User: The target is the crossover junction endodeoxyribonuclease RuvC from Pseudomonadota: MAAPIRILGLDPGLRKTGWGIILSEGSKLGFVACGCVESDEKRTLAERLRQLHDGLAGVIAAWTPDEAAVEETFVNRDPQSALKLGQARGIALVVPALAGLSVAEYAANLVKKTVVGVGHADKKQVQMMIRVLLPKAETTSADAADALAVAICHAQHRGMRNLAVQMRAGGSPV

The starting nanobody, numbered sequentially along its chain, is: DVQLVESGGGLVQPGGSLRLSCAASESIYLVIVMAWYRQGPGEQRELVAVINNKGKPDYADSVKGRFTISRDNAKNMVYLLMSNLRPEDTAVYYCNRIGLDPWGQGTQVTVSS

Modelled complex:
């Protein structure tokens, strides 16, 4: 039925961008890898964005995901923090796109509802659920757990997304 | 379309115990994770305990050491053994598969203070 695919989930952040890769085959989920890409706070913004770019490109080269998913983050703090987060998020979007991956985006509350069952889940609840859903990922940081949650959310929603893309391209609705 | 029916709630004194049951209308053998949630008066629903299809459990910090989740795939049952109950455990308890609507009616647990 469904071919197995590797899904890269990303939790953007300037200092740390969480990444997680799962194998999705029908209803089955498997852990592949996870981690964080970091930037050096002592460097310029441009250098930090390059560090994030190079790190994420390395993850894609090492683990060869088929599709990517990125969390939408709402920030209403000061304008400079919002801009820097947006720039880090831009890197998280463009790097997989440059590698030829489709890139989906998911609201934070949808990711939480999909993985935990409630849209207001906190980071501990996400980690708790990741340990149970992906047992081989037992020593996962909070950032990596959030990234794996994005990947799981994509696994559950990609079917309807792919159908919608086919319909816009004039494909048969199947 | 699995229907889940919670039962076993009631009124209990602090320090007491209750065992909640969750009966599924269809096989849960392939359901990777089953969970218990609760919703206290005026509060949002929160995750309490989870268990995967191999029997590995995990718990919210507030109940760790006092609650035990288990599942019996052959009987399509999920259980929550609650010990050393406290007034803050007063809530409607729900059983569910992750991320699925609709929810069951739940079972009321009231710990007298």
């Amino acid at each position: 039925m469904a071919a197995p695919i590797r899904i890269l989930g990303l939790d953007p952040g300037l200092r740390k961008t969480g990444w997680g890769i799962i194998l999705s085959e029908g209803s089955k989920l498997g852990f592949v890898a996870c981690g964080c890409v970091e930037s050096d706070e002592k460097r310029t913004l441009a250098e930090r964005l390059r560090q994030l770019h190079d790190g994420l490109a390395g993850v894609i080269a090492a683990w060869t995901p088929d599709e990517a998913a990125v969390e939408e983050t709402f920030v209403n703090r000061d304008p400079q923090s919002a801009l820097k987060l947006g720039q880090a998020r831009g890197i998280a979007l463009v790097v997989p796109a440059l590698a030829g991956l489709s890139v989906a985006e998911y609201a934070a509350n949808l990711v939480k509802k999909t993985v935990v069952g409630v849209g207001h889940a906190d980071k501990k609840q996400v980690q708790m659920m990741i340990r149970v859903l992906l047992p081989k990922a037992e020593t996962t940081s909070a950032d990596a757990a959030d990234a794996l949650a994005v990947a799981i959310c994509h696994a559950q929603h990609r079917g309807m997304r792919n159908l919608a893309v086919q319909m816009r391209a004039g494909g048969s609705p199947v | 379309d699995v229907q889940l029916v919670e039962s076993g709630g009631g009124l209990v004194q602090p320090g007491g115990s209750l065992r909640l049951s969750c009966a599924a209308s269809e096989s849960i053998y392939l359901v990777i994770v089953m969970a218990w949630y609760r919703q206290g008066p005026g509060e949002q629903r929160e995750l309490v305990a989870v268990i995967n299809n191999k029997g590995k459990p995990d718990y919210a910090d507030s109940v760790k050491g006092r609650f035990t989740i288990s599942r019996d795939n052959a009987k399509n049952m999920v259980y929550l053994l609650m010990s050393n109950l406290r007034p803050e455990d007063t809530a409607v308890y729900y059983c569910n598969r992750i991320g699925l609507d609709p929810w069951g009616q739940g079972t009321q647990v009231t710990v007298s203070s």

Expert: All structures here are computed, so every effect on binding is a prediction, not a measurement.

User: What happens with Val50 to Trp in CDR2, plus Ile98 to Val and Gly99 to Tyr in CDR3?

Expert: This candidate is predicted to bind much more weakly, with no reliable placement on the target. Val50 originally rests against the target's Met128, Met129 and Val132, and Ile98 against Val115, Val116, Met129 and Leu133. Tryptophan may crowd this hydrophobic patch, but the three swaps cannot be separated. The start remains the running best.

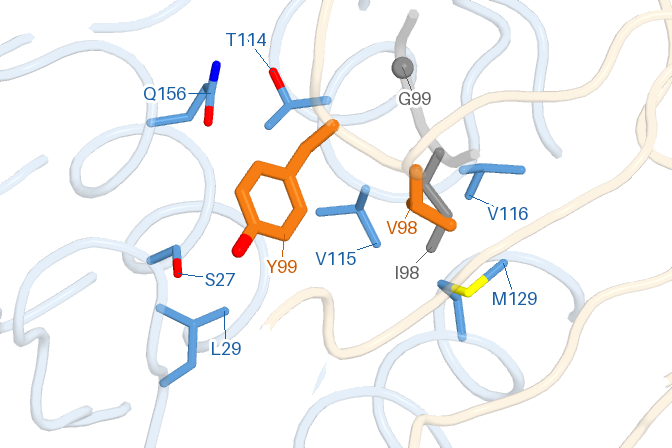
Ile98 to Val and Gly99 to Tyr near target Thr114, Val115 and Met129, with old side chains gray, new ones orange and target residues blue. In every panel, a dashed line is a polar contact in that particular model; some don't hold up in repeat predictions, and the text doesn't count them.

User: What about Asn52 to Leu in CDR2, with Gly99 to Thr?

Expert: The modelled interaction gets far weaker, and the docking is uncertain. Asn52 lies against the target's Val132 and hydrogen-bonds to its backbone, a bond leucine's side chain cannot make. That loss may contribute, though Gly99, which only grazes the target, changes too.

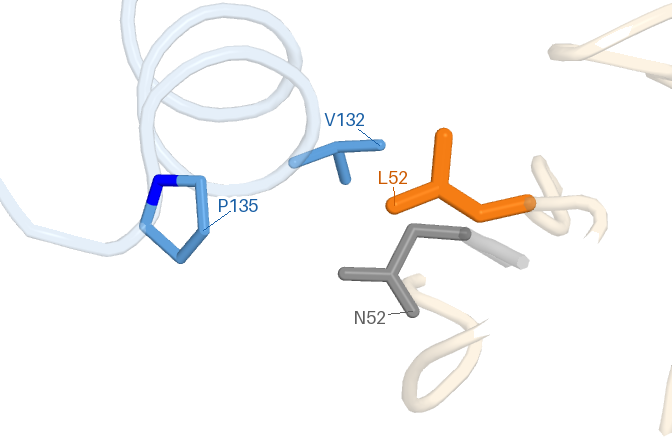
Asn52 to Leu beside target Val132 and Pro135.

User: And Val33 to Leu in CDR1, with Val50 to Leu and Lys56 to Gln in CDR2?

Expert: These swaps are predicted to impair binding severely, leaving no trustworthy complex. Val33 sits on the target's Val132 and Leu133, and Val50 shares Val132, while Lys56 makes only glancing contact. Leucine keeps the hydrophobic character, so its extra length may be the difficulty.

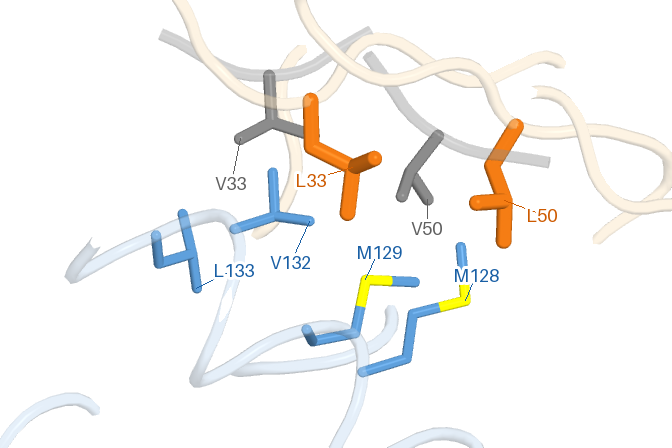
Val33 to Leu and Val50 to Leu against target Met128, Met129, Val132 and Leu133.

User: How does Pro57 to Thr in CDR2 fare alone?

Expert: It is predicted to bind more tightly and becomes the running best. Proline has no consistent target contact, and threonine only brushes Val132. However, the neighboring Lys56 now settles against the target's Arg131, so removing proline's backbone constraint may let the loop fit better.

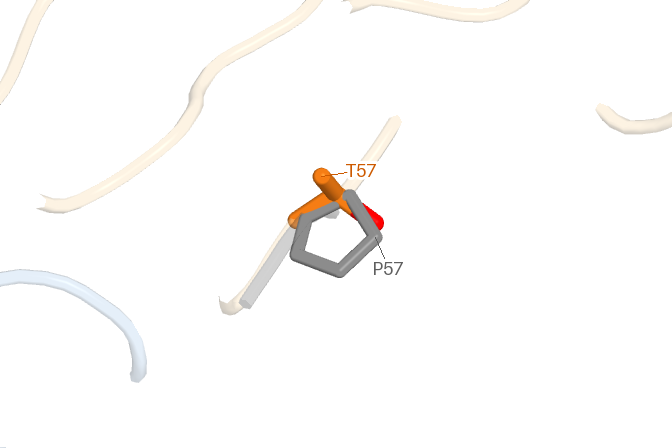
Pro57 to Thr, with no target residue near enough to draw.

User: With Thr57 in place, what do Val50 to Ile, Asn52 to His and, in CDR3, Asp101 to Glu do?

Expert: The candidate is predicted to bind far more weakly, and its position is unresolved. In the running best, Val50 and Asn52 both meet the target's Val132, and Asp101 forms a salt bridge with Lys113. Each replacement is chemically related but larger, which suggests that geometry matters here.

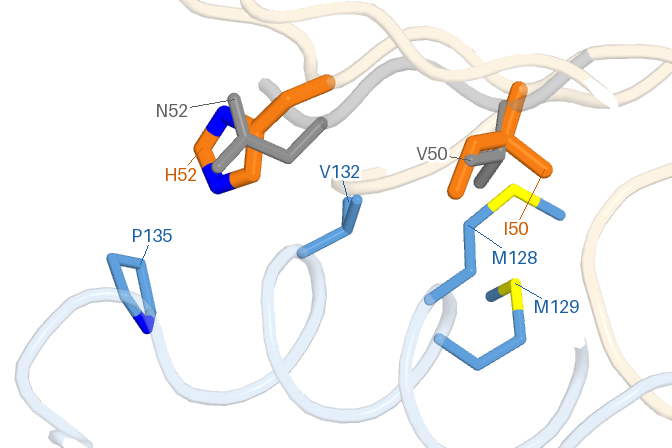
Val50 to Ile and Asn52 to His near target Met128, Met129, Val132 and Pro135.

User: What of Asn52 to Trp, Thr57 to Leu and Gly99 to Ile?

Expert: The modelled interaction gets much weaker, without a dependable binding mode. Thr57 and Gly99 only skim the target, whereas Asn52 bonds to the Val132 backbone. A bulky indole is unlikely to reproduce that bond, although all three swaps add size.

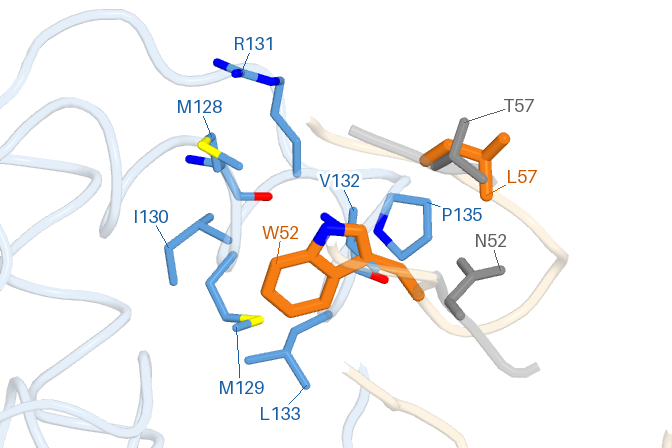
Asn52 to Trp and Thr57 to Leu near target Arg131, Val132 and Pro135, with the variant laid onto the earlier design's pose.

User: Suppose CDR1 takes Ile32 to Phe and Val33 to Phe, alongside Lys56 to Glu?

Expert: That is predicted to impair binding greatly, and no convincing complex emerges. Ile32 is peripheral, but Val33 nestles against the target's Met129, Val132 and Leu133, where a ring may not fit. Glutamate could in principle pair with Arg131, which Lys56 touches, but any benefit is hidden.

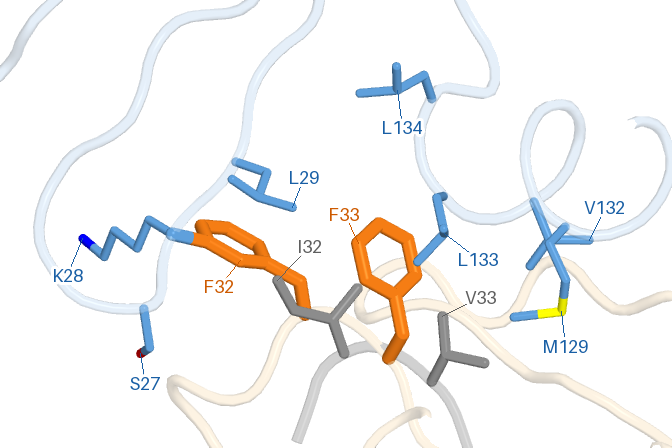
Ile32 to Phe and Val33 to Phe near target Ser27, Met129, Val132 and Leu133.

User: What does Ile98 to Leu do by itself?

Expert: It is predicted to bind more weakly. Both isomers contact the target's Met129, but over in CDR2, Lys56 loses its contact with Arg131. The altered branching may shift how the nanobody sits, so Ile98 stays.

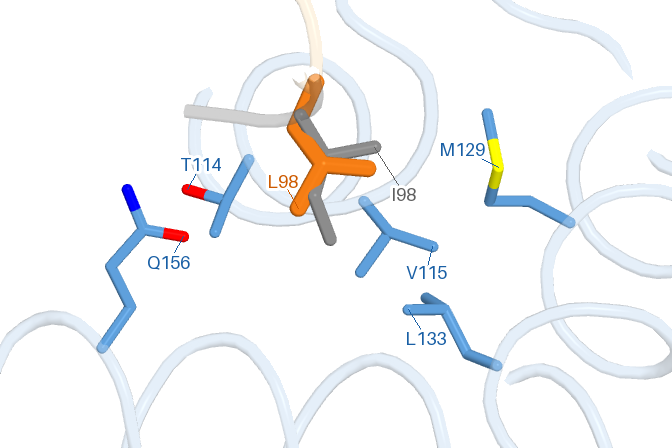
Ile98 to Leu among target Thr114, Val115, Met129 and Leu133.

User: How about Val50 to Leu, Asp58 to Met in CDR2, and Gly99 to Ser?

Expert: The modelled interaction becomes far weaker, with no credible docking. Asp58 lies on the target's Met128 and forms a salt bridge with Arg131, which neutral methionine cannot keep. Leu50 also appeared in an earlier weakened candidate, so either swap could be responsible, as could Ser99.

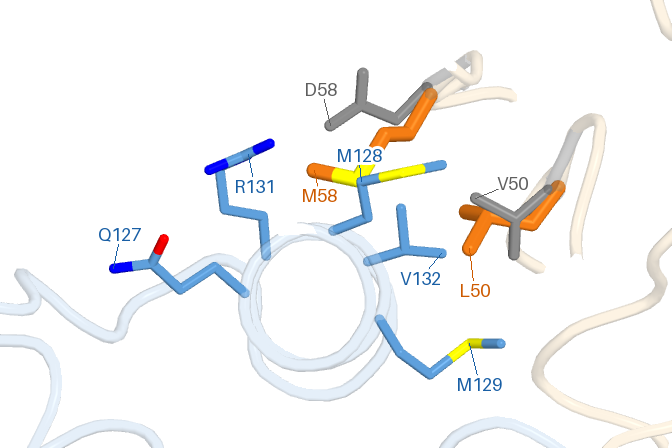
Asp58 to Met and Val50 to Leu near target Met128, Arg131 and Val132, with the variant laid onto the earlier design's pose.

User: And Ile32 to Leu, with Asp58 to Ile and Tyr59 to Met in CDR2?

Expert: This set is predicted to bind much more weakly, and its placement is doubtful. Ile32 and Tyr59 hardly reach the target, so the likeliest cost is again the charge pairing between Asp58 and the target's Arg131.

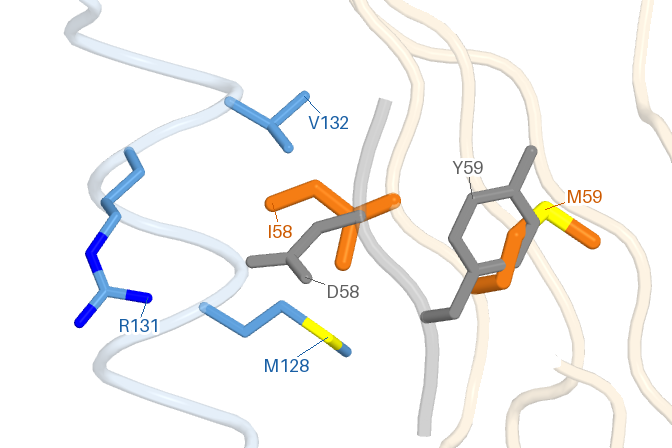
Asp58 to Ile and Tyr59 to Met near target Met128, Arg131 and Val132.

User: What follows from Asn52 to Ile with Ile98 to Val?

Expert: The pair is predicted to impair binding. Ile52 still touches the target's Val132 but gives up the hydrogen bond. Val98 keeps Met129 and adds Val116, while Lys56 trades packing against Arg131 for a bond to its backbone. These gains apparently fall short of the losses.

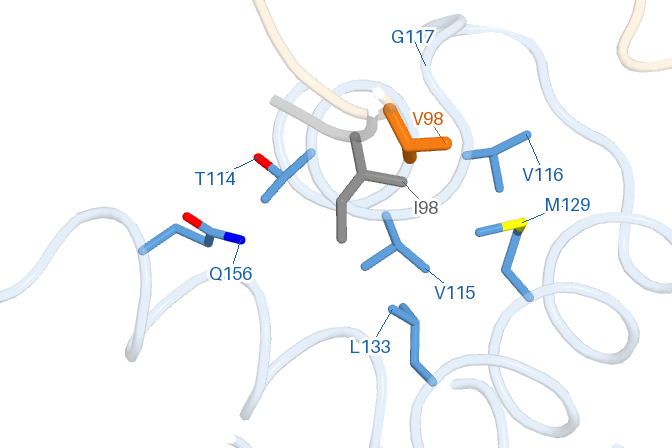
Ile98 to Val near target Val115, Val116 and Met129.

User: What about Tyr59 to His with Ile98 to Leu?

Expert: The modelled interaction gets weaker. His59 grazes the target's Met128 as tyrosine does, and Leu98 retains Met129, but the salt bridge from Asp101 to the target's Lys113 disappears. Leu98 is unfavorable alone, so histidine need not be the cause.

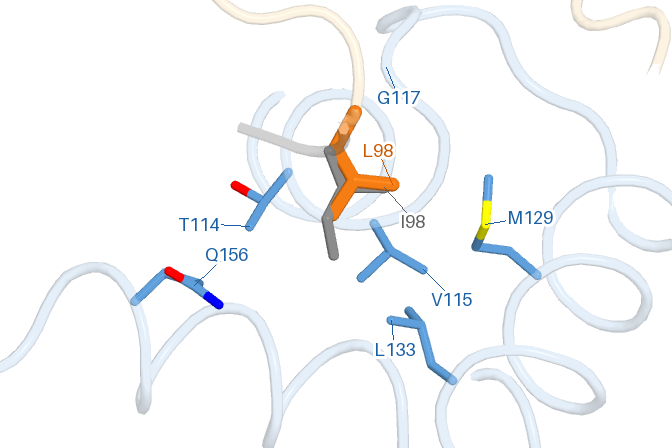
Ile98 to Leu near target Val115, Gly117 and Met129.

User: And Ile51 to Trp in CDR2, Tyr59 to Glu and Ile98 to Phe?

Expert: The candidate is predicted to bind far more weakly, with no settled position. Ile51 and Tyr59 have little target contact, while Ile98 leans on Met129. Phenylalanine might crowd that spot, or tryptophan might disturb the nanobody's own packing.

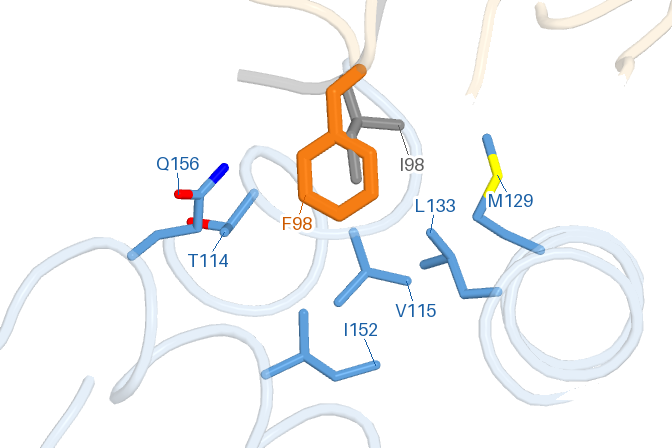
Ile98 to Phe among target Val115, Met129, Leu133 and Ile152.

User: What is the effect of Lys56 to Leu alone?

Expert: It is predicted to improve binding, giving a new running best. Lysine lies against the target's Arg131 and Pro135, whereas leucine lies against Arg131 and Val132. The swap plausibly helps by removing a positive charge beside arginine and extending the hydrophobic contact.

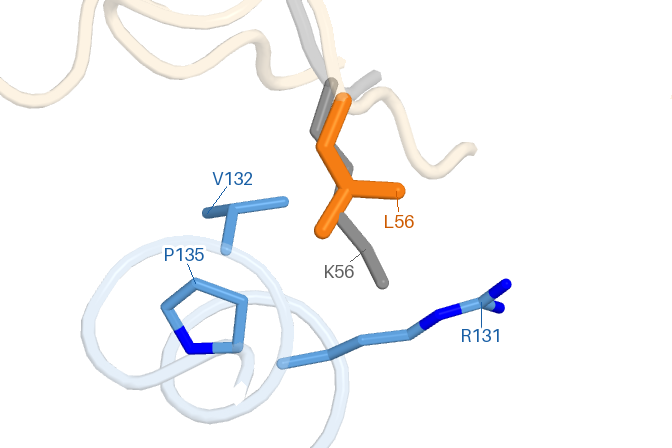
Lys56 to Leu beside target Arg131, Val132 and Pro135.

User: Keeping Leu56, what happens when CDR3 takes Ile98 to Asn, Gly99 to Thr and Leu100 to Gly?

Expert: The modelled interaction gets stronger, and all three carry forward. Asn98 preserves isoleucine's contact with the target's Met129, adds hydrogen bonds to the backbone of Thr114 and Val115, and pairs its own backbone with Gly117. Thr99 makes a backbone hydrogen bond to Lys113, which glycine only brushed. Gly100 skims Lys113 and Gly117, where leucine had no lasting contact.

The target's exposed backbone seems to reward polar partners, though no single swap can claim the gain. Thr99 also appeared with Leu52 in a much weakened candidate, so its effect may depend on its company.

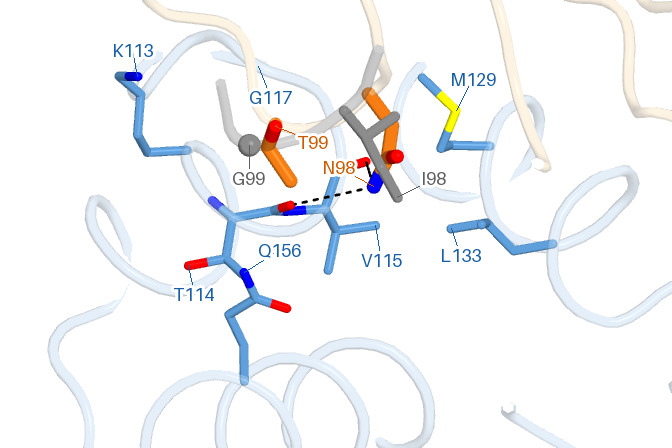
Ile98 to Asn and Gly99 to Thr along target Lys113, Thr114, Val115 and Gly117.

User: What do Tyr29 to Ala and Ile32 to Asn in CDR1 do?

Expert: This candidate is predicted to bind more tightly and becomes the running best. Neither tyrosine nor alanine at 29 holds a target contact. Ile32 grazes the target's Ser27 and Leu133, and Asn32 only Leu133. These contacts do not explain the gain.

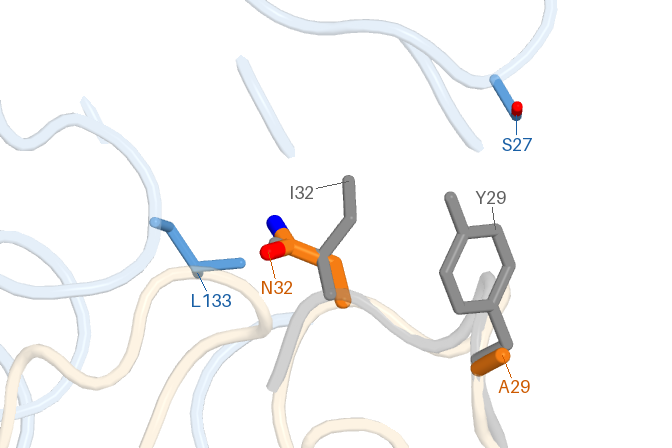
Ile32 to Asn and Tyr29 to Ala, shown with target Ser27 and Leu133.

User: And Asn52 to Tyr, Leu56 to Ile and Thr99 to Met?

Expert: They are predicted to impair binding sharply, leaving the docking unreliable. In the running best, Asn52 bonds to the target's Val132 backbone, Leu56 covers Val132 and Pro135, and Thr99 bonds to Lys113. Replacing Asn52 is again a suspect, but the other swaps may contribute.

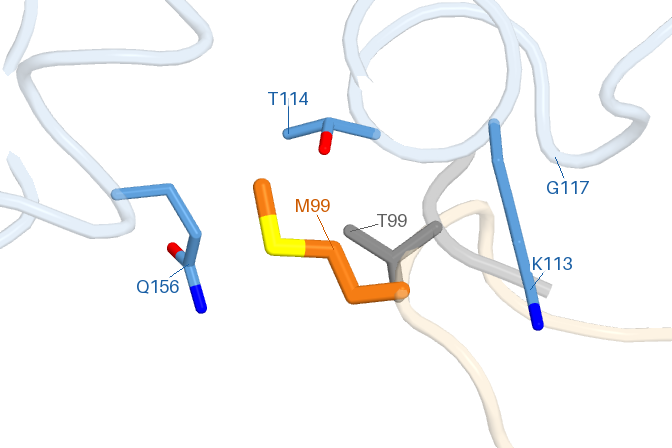
Thr99 to Met near target Lys113, Thr114, Gly117 and Gln156.

User: Which design is best overall, and what does this target want?

Expert: The best carries Ala29, Asn32, Leu56, Thr57, Asn98, Thr99 and Gly100. It is predicted to bind much more tightly than the start, with a confidently modelled interface: DVQLVESGGGLVQPGGSLRLSCAASESIALVNVMAWYRQGPGEQRELVAVINNKGLTDYADSVKGRFTISRDNAKNMVYLLMSNLRPEDTAVYYCNRNTGDPWGQGTQVTVSS

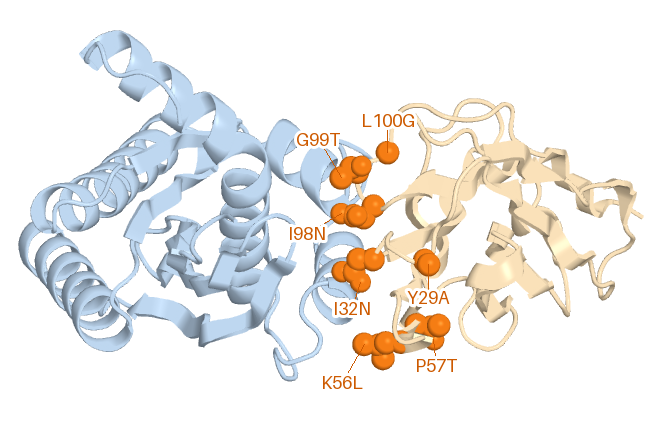
The final complex, with the target pale blue, the binder pale orange and side chains that differ from the start as orange spheres.

The predictions favor compact hydrophobic side chains against the target's helical patch of Met128, Met129, Val132 and Leu133, supplied by Val33, Val50 and framework Leu47. At its edge they favor leucine over lysine at binder position 56, and threonine over proline at 57.

Around that patch, they favor hydrogen bonds to the target's backbone: Asn52 to Val132, Asn98 to Val115 and Gly117, and framework Tyr37 to Val116. Binder Thr99 and Arg45 add backbone bonds with Lys113 and His120. The acidic Asp58, Asp61 and Asp101 pair with the target's Arg131, Lys124 and Lys113, respectively, although Asp61 and the other framework contacts are never varied.

The predictions argue against enlarging Val33 or Val50, replacing Asn52, removing the charge at 58, or putting leucine or phenylalanine at 98. Apart from Leu98, those warnings rest on combined swaps, so they mark likely risks rather than isolated effects.